# Fitting a helical minibinder to a DUF1877 protein

A tryptophan on a loop is the landmark of this binding site, which also includes other aromatic rings, glycine-rich loops and a pair of glutamates. The target is a DUF1877 domain-containing protein from Streptomycetaceae, and its partner is a helical minibinder of 71 residues.

Target sequence: MAVTQQLARIPAEYLASCRQAAGTSPVGDPRWDPPAADVLDLDWAPFLIERVCELGGLDDVHRNALRLALEGDTAIDLAFLHTHPHDIAPFGPKPTALSAAQVAQVAEVVERIDFPALLATLPEDESEAASLIGEGAEGIVGGVRRYVREHFDALRAFYRAASQRQFLVVLWWD

Starting binder sequence: MTEEEIEAAQRVIRKELEEMFEAGATVRELRATFQRYVAKLPLTDAQEHDLYLWYVYVLMVLDVEKRARQQ

A model of the two together, with the target as the first chain:
């Protein structure tokens, strides 16, 4: 039973339609169902990706942009997605979002992060590398390096497509 | 709250969540316990959000460690 990081890239019109649906529904149903192709499940990778970037010496400007890409922003009001019984994040923090302008900004930064080079700064011994990354890393089936690399690549591709399509991104844990 | 006060709260919360998890508590029960602690803490919105992320991290650690023991 796991609470994992979800991201959805959507046009602003879709989010507006969900807000309107919740406002006109007698039970507050936003009809939130973004297309599966536009949803990314990052599992627990955000915690490990951030730690790898810190260990590899990624500068604060890039790390702050990455944090925004993984955590989102509270400027957009998403209360209508966090209301019982239609709460999309019943077991985690409130949902967050990035505007299309923010998505474009973070996508550019994420594209320029040389993540393989950051991973290469870790000890070659997998157990030692996992110990540096943190408590959860040693239990990752298939090895922590492959796990974080694959999820970072998925994150990069996700934001690239979101930016190209001028979409916003909604982030939640479920 | 100060960082030190938050860290002290985290230690108390984590201990209870660990005990509940070992006793077989569900995610719903763990969340309810966490929310009761948060309701009593004078947190800014930013601090509350970060504490929720910390809580999710704790759940991940507990779940991974449990799976490792069952292997």

All the structures and binding outcomes here are computed, and none has been measured. Each variant makes one or two swaps in the best design so far, called the reference, and is compared with it.

At the start, the binder's third helix lies across the target's Trp44, Phe47 and Trp173. Its second helix meets the target loop holding Pro90 and Phe91, and its first helix reaches toward the target's Glu135.

## The third helix and its neighbour, Arg14

What does L59Y+V61T do to the starting design?

Result: Predicted affinity decreases. In the reference, the binder's Leu59 only grazes the target's Val3, while its Val61 rests against the target's Glu135. The swaps put a large ring at the first position and a hydroxyl group at the second. The variant cannot be placed reliably on the target, so its new contacts are unknown, and neither swap can be singled out.

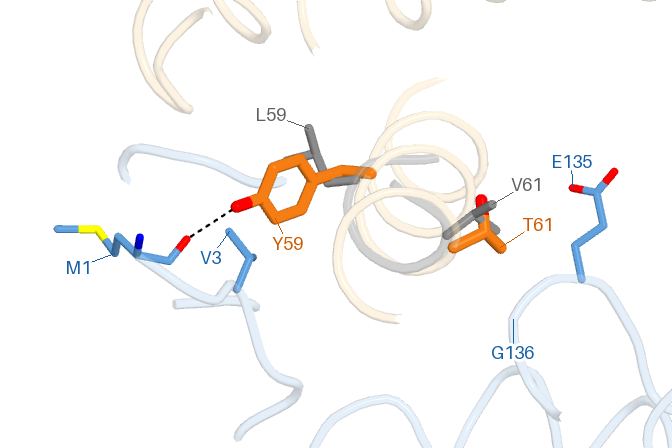
L59Y+V61T near the target's Met1, Val3, Glu135 and Gly136, with old side chains in gray, new ones in orange and target residues in blue. In every panel, a dashed line is a polar contact in that particular model; a bond that most other predictions lack is treated as absent in the text.

How does L53F+M60L fare on the same helix?

Result: There is a large decrease in predicted affinity. The binder's Leu53 normally sits against the target's Glu71 and Trp173, and its Met60 lies against the target's Trp44. Both replacements are hydrophobic, yet no dependable binding arrangement emerges. Shape may be the problem, since phenylalanine is bulkier than leucine, and leucine is shorter and less flexible than methionine.

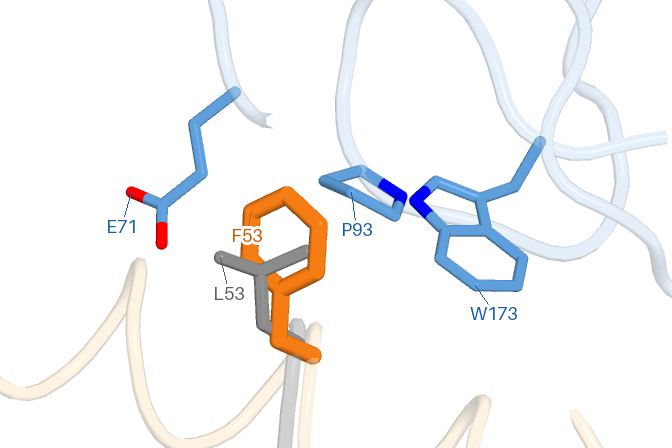
The L53F swap beside the target's Glu71, Pro93 and Trp173.

What happens with R14G, on the first helix?

Result: Predicted affinity decreases. The binder's Arg14 forms a salt bridge with the target's Glu135, which glycine has no side chain to make. Glycine also tends to destabilize helices. Either effect could contribute, and the modelled complex is too uncertain to separate them.

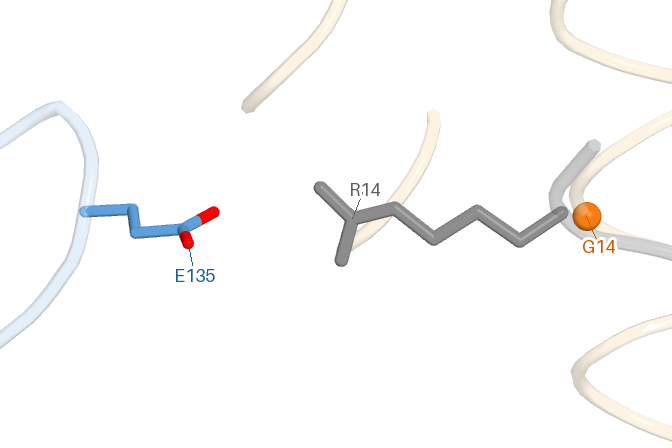
R14G and the target's Glu135.

What does L53F do on its own?

Result: The single swap decreases predicted affinity, though less than L53F+M60L does. Its placement is again uncertain, but a reasonable inference is that the space beside the target's Glu71 and Trp173 suits leucine better than a rigid ring. The comparison also suggests that M60L adds a cost, at least alongside L53F. The starting design remains the reference.

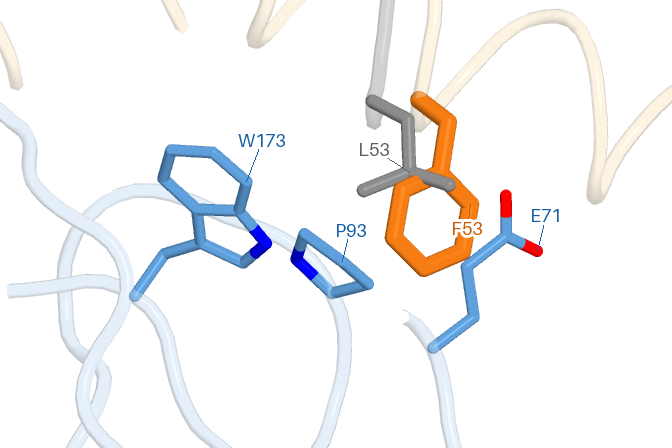
L53F with the target's Glu71, Pro93 and Trp173.

## The Phe91 loop and the target's N-terminus

How does R31H, on the second helix, change things?

Result: Predicted affinity increases sharply. The binder's Arg31 lies against the target's Pro90 and Phe91 and donates a hydrogen bond to the Pro90 backbone. His31 keeps only the contact with Phe91, so the contacts alone do not explain the gain. A compact ring may suit the neighbouring phenylalanine better than a long, charged chain that must lose mobility to bind. R31H is carried forward in the new reference.

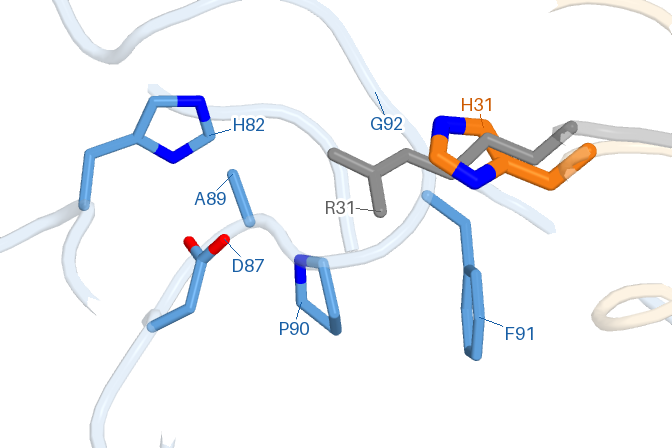
R31H beside the target's His82, Asp87, Ala89, Pro90, Phe91 and Gly92.

What is the effect of L59V?

Result: Predicted affinity is essentially unchanged, and the reference keeps Leu59. That leucine now touches the target's Val3, whereas the shorter valine finds no lasting partner. Elsewhere, the binder's Tyr52 gains a hydrogen bond to the target's Gly92 backbone, and its Tyr57 and Met60 reach the target's Trp44 and Ala2, respectively. The binder's Asp63 loses touch with Trp44. These shifts may offset one another, or the Val3 contact may be worth little.

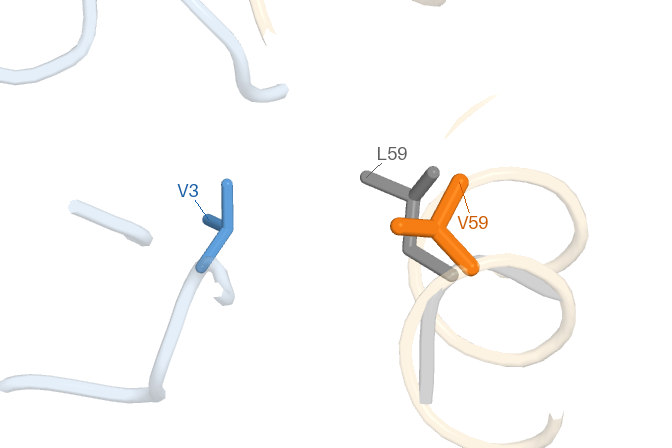
L59V next to the target's Val3.

Back on the second helix, what follows from V27A?

Result: The swap decreases predicted affinity. The binder's Val27 touches the target's Met1 and Phe91, and Ala27 touches the same residues. Keeping a partner does not guarantee an equally snug fit, however. Alanine probably buries less of these hydrophobic side chains than valine does.

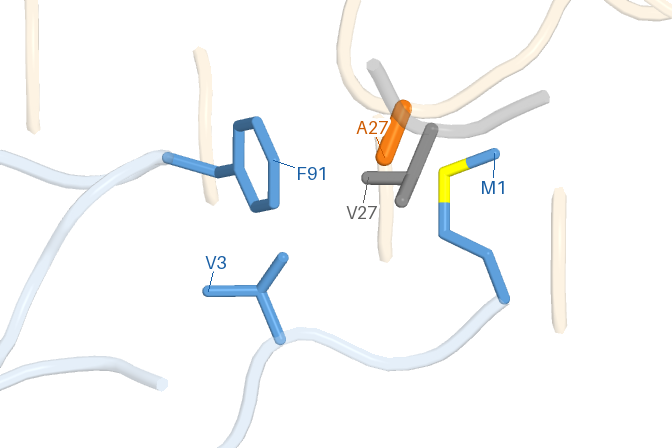
V27A with the target's Met1, Val3 and Phe91.

## Across Phe47 and Trp173

How does the interface respond to Y57L?

Result: Predicted affinity decreases. In the reference, the binder's Tyr57 leans on the target's Phe47 and hydrogen-bonds to the backbone of its Glu135. Leucine preserves the Phe47 contact but has no polar tip for that bond. The binder's Asp63 also parts from the target's Trp44. Losing polar character near the Glu135 loop is a plausible cause.

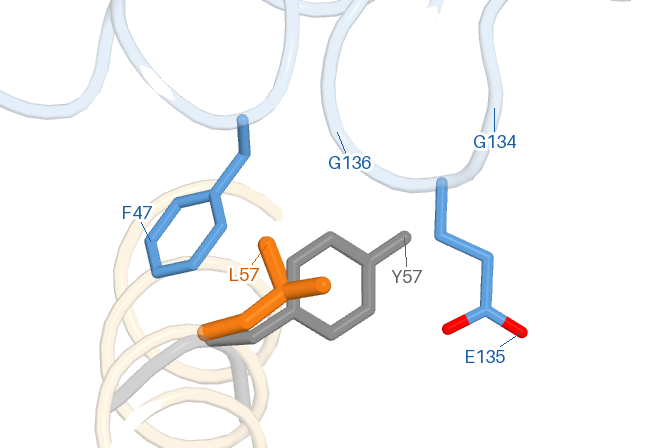
Y57L among the target's Phe47, Gly134, Glu135 and Gly136.

What comes of V56D+M60V?

Result: Predicted affinity decreases steeply. The binder's Val56 nestles among the target's Val3, Phe47 and Trp173, a hydrophobic setting where aspartate would have to shed water with little compensation. Meanwhile, valine at binder position 60 has less reach than methionine toward the target's Trp44. Both swaps are plausible liabilities, but they come together and yield no trustworthy complex, so their shares are unknown.

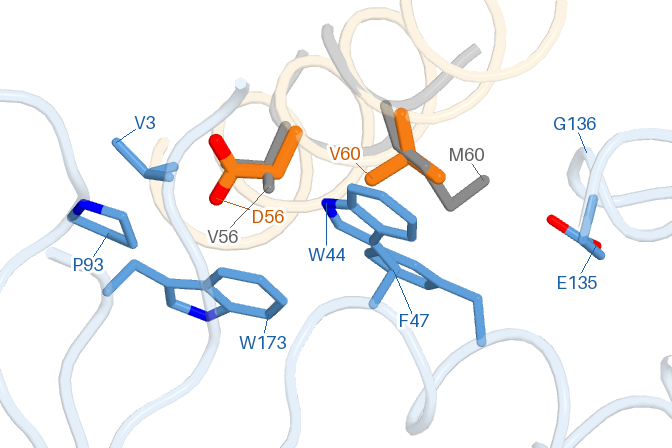
V56D+M60V with the target's Val3, Trp44, Phe47, Pro93, Glu135, Gly136 and Trp173.

Where does L53N leave the design?

Result: This variant shows a decrease in predicted affinity. Where the binder's Leu53 fits against the target's Glu71 and Trp173, asparagine only skims those residues and nearby Phe47 and Pro93. The binder's Val56 also loses the target's Val3, and its Tyr57 trades a hydrogen bond with the target's Glu135 backbone for one with the side chain. A small amide seems to fill leucine's space poorly.

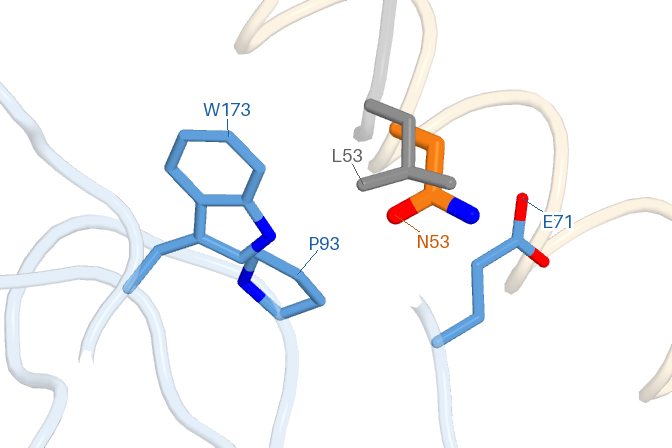
L53N beside the target's Glu71, Pro93 and Trp173.

What about L53V+L59P?

Result: A large decrease in predicted affinity follows, with no reliable placement on the target. Valine shortens the binder side chain facing the target's Glu71 and Trp173. Proline replaces the leucine near the target's Val3, and it lacks the backbone hydrogen that helical hydrogen bonding requires. Since position 59 tolerates valine, a distorted third helix is a reasonable suspicion, though neither swap is tested alone. The reference still carries only R31H.

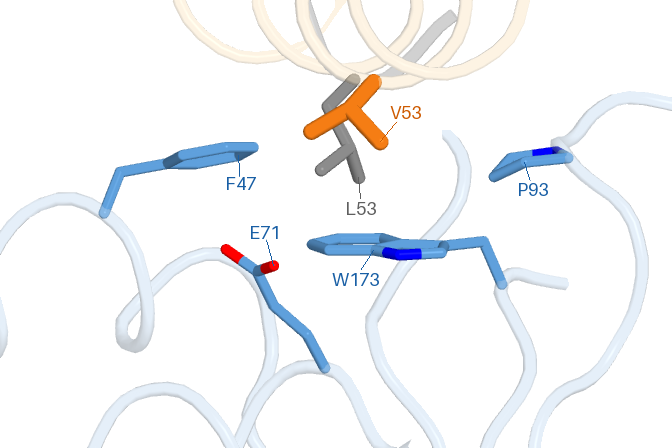
The L53V swap with the target's Phe47, Glu71, Pro93 and Trp173.

## Around Glu135

What does the charge reversal E65K do?

Result: Predicted affinity increases. The binder's Glu65, late in the third helix, holds a negative charge close to the target's Glu135. Lys65 instead lies against that glutamate and forms a salt bridge with it. Replacing repulsion with attraction is the likely explanation, and E65K joins R31H in the reference.

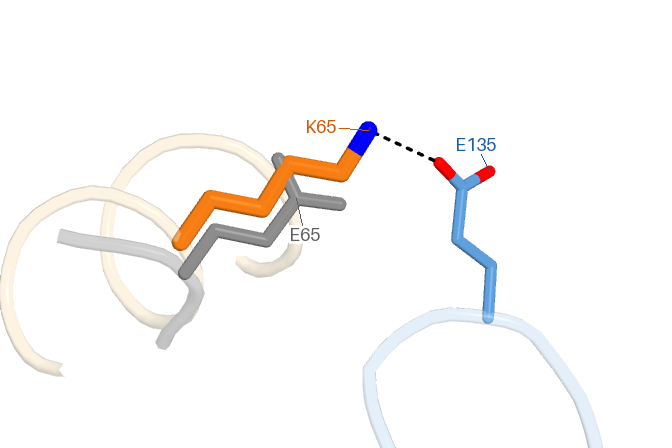
E65K and the target's Glu135.

With Lys65 in place, how does R14L fare?

Result: Predicted affinity decreases. The salt bridge between the binder's Arg14 and the target's Glu135 disappears, and leucine makes no consistent contact in its place. Unlike glycine, leucine is comfortable in a helix, so the two swaps at this position together point to the lost charge pair. Lys65 apparently does not make Arg14 redundant.

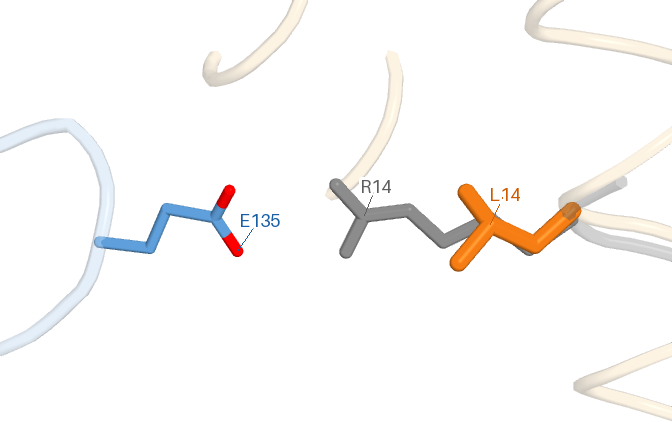
R14L near the target's Glu135.

## From Glu71 to Trp44

What happens with H49R+M60N?

Result: There is a large increase in predicted affinity. The binder's His49 only brushes the target's Glu71, Pro93 and Thr96, whereas the longer Arg49 hydrogen-bonds to the Glu71 backbone. The binder's Asn60 keeps methionine's contact with the target's Trp44 and adds a hydrogen bond to the target's Val3 backbone.

The surrounding contacts shift too. The binder's Tyr57 and Val61 now meet the target's Trp44, and its Lys65 reaches the target's Gly136. Binder residues Val27, Leu59 and Asp63 let go of the target's Met1, Val3 and Trp44, respectively. The new hydrogen bonds may seat the helix more favorably, but neither swap can take the credit alone. Both enter the reference.

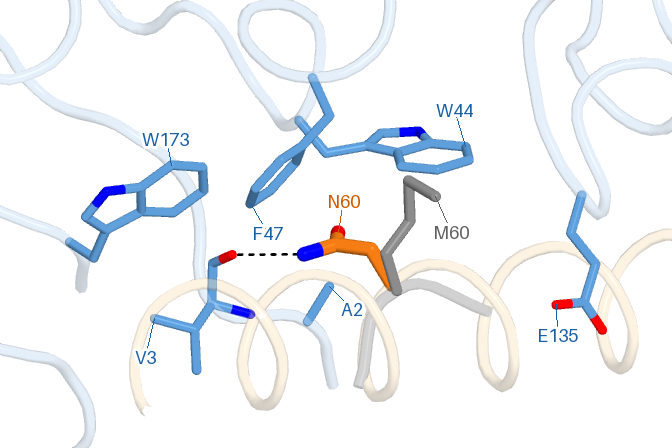
The M60N swap among the target's Ala2, Val3, Trp44, Phe47, Glu135 and Trp173.

How does N60F compare with this reference?

Result: Predicted affinity decreases. The binder's Phe60 touches the target's Trp44, Leu48, Gly136 and Ile140, but gives up the hydrogen bond to the Val3 backbone. The binder's Leu59 regains Val3, while its Tyr57, Val61 and Val64 all lose Trp44. The ring appears to make its own contacts at the expense of its neighbours, so Asn60 stays.

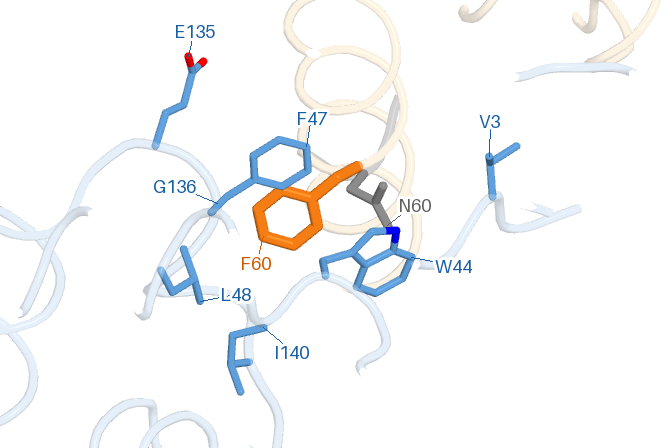
N60F with the target's Val3, Trp44, Phe47, Leu48, Glu135, Gly136 and Ile140.

What is the effect of Y57E?

Result: Predicted affinity holds about level, and the reference keeps Tyr57. The binder's Glu57 still touches the target's Phe47 but loses tyrosine's contact with Trp44 and its hydrogen bond to the Glu135 backbone. The binder's Lys65 also leaves the target's Gly136. The contacts do not explain why glutamate is tolerated when leucine is costly. Polarity may matter, or the swaps adopted since Y57L may make this position less important.

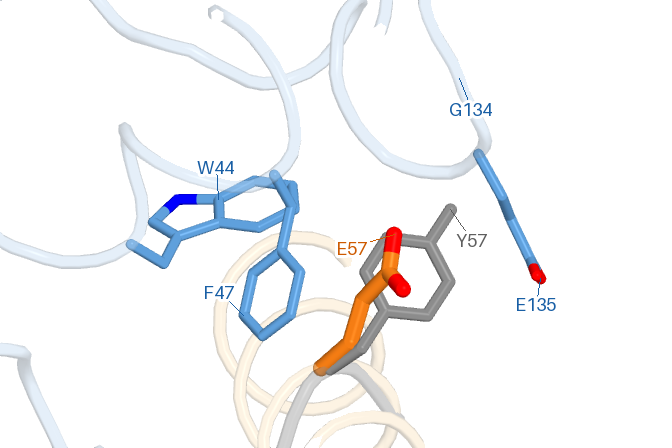
Y57E beside the target's Trp44, Phe47, Gly134 and Glu135.

## The interface as a whole

The best design of the series carries R31H+H49R+M60N+E65K. Its predicted affinity is far higher than that of the starting design, and its interface is modelled with confidence.

Final binder sequence: MTEEEIEAAQRVIRKELEEMFEAGATVRELHATFQRYVAKLPLTDAQERDLYLWYVYVLNVLDVKKRARQQ

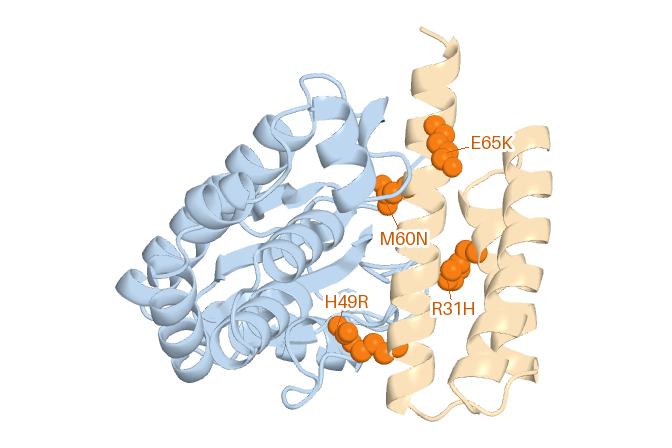
The whole final complex, with the target in pale blue, the binder in pale orange and the side chains that differ from the start as orange spheres.

The predictions favor a closely fitted hydrophobic centre on the binder's third helix, with Leu53 against the target's Glu71 and Trp173, and Val56 among the target's Val3, Phe47 and Trp173. Leucine outperforms both a larger ring and a small amide at position 53, while the evidence for Val56 comes from its contacts and a double swap. On the second helix, they favor Val27 and His31 beside the target's Phe91.

Around that centre, they favor polar side chains with definite partners. The binder's positive Arg14 and Lys65 both pair with the target's Glu135. Its Arg49 and Asn60, introduced together, hydrogen-bond to the target backbone at Glu71 and Val3. There is some latitude at binder position 59, which accepts valine, and at position 57, which accepts glutamate in the final design.

The changes to avoid, according to these predictions, are removing positive charge or placing negative charge at the binder positions that pair with Glu135, trimming Val27 to alanine, putting leucine at 57, and putting phenylalanine at 53 or 60. The double swaps also argue, less directly, against a charge at position 56 or a proline within the third helix.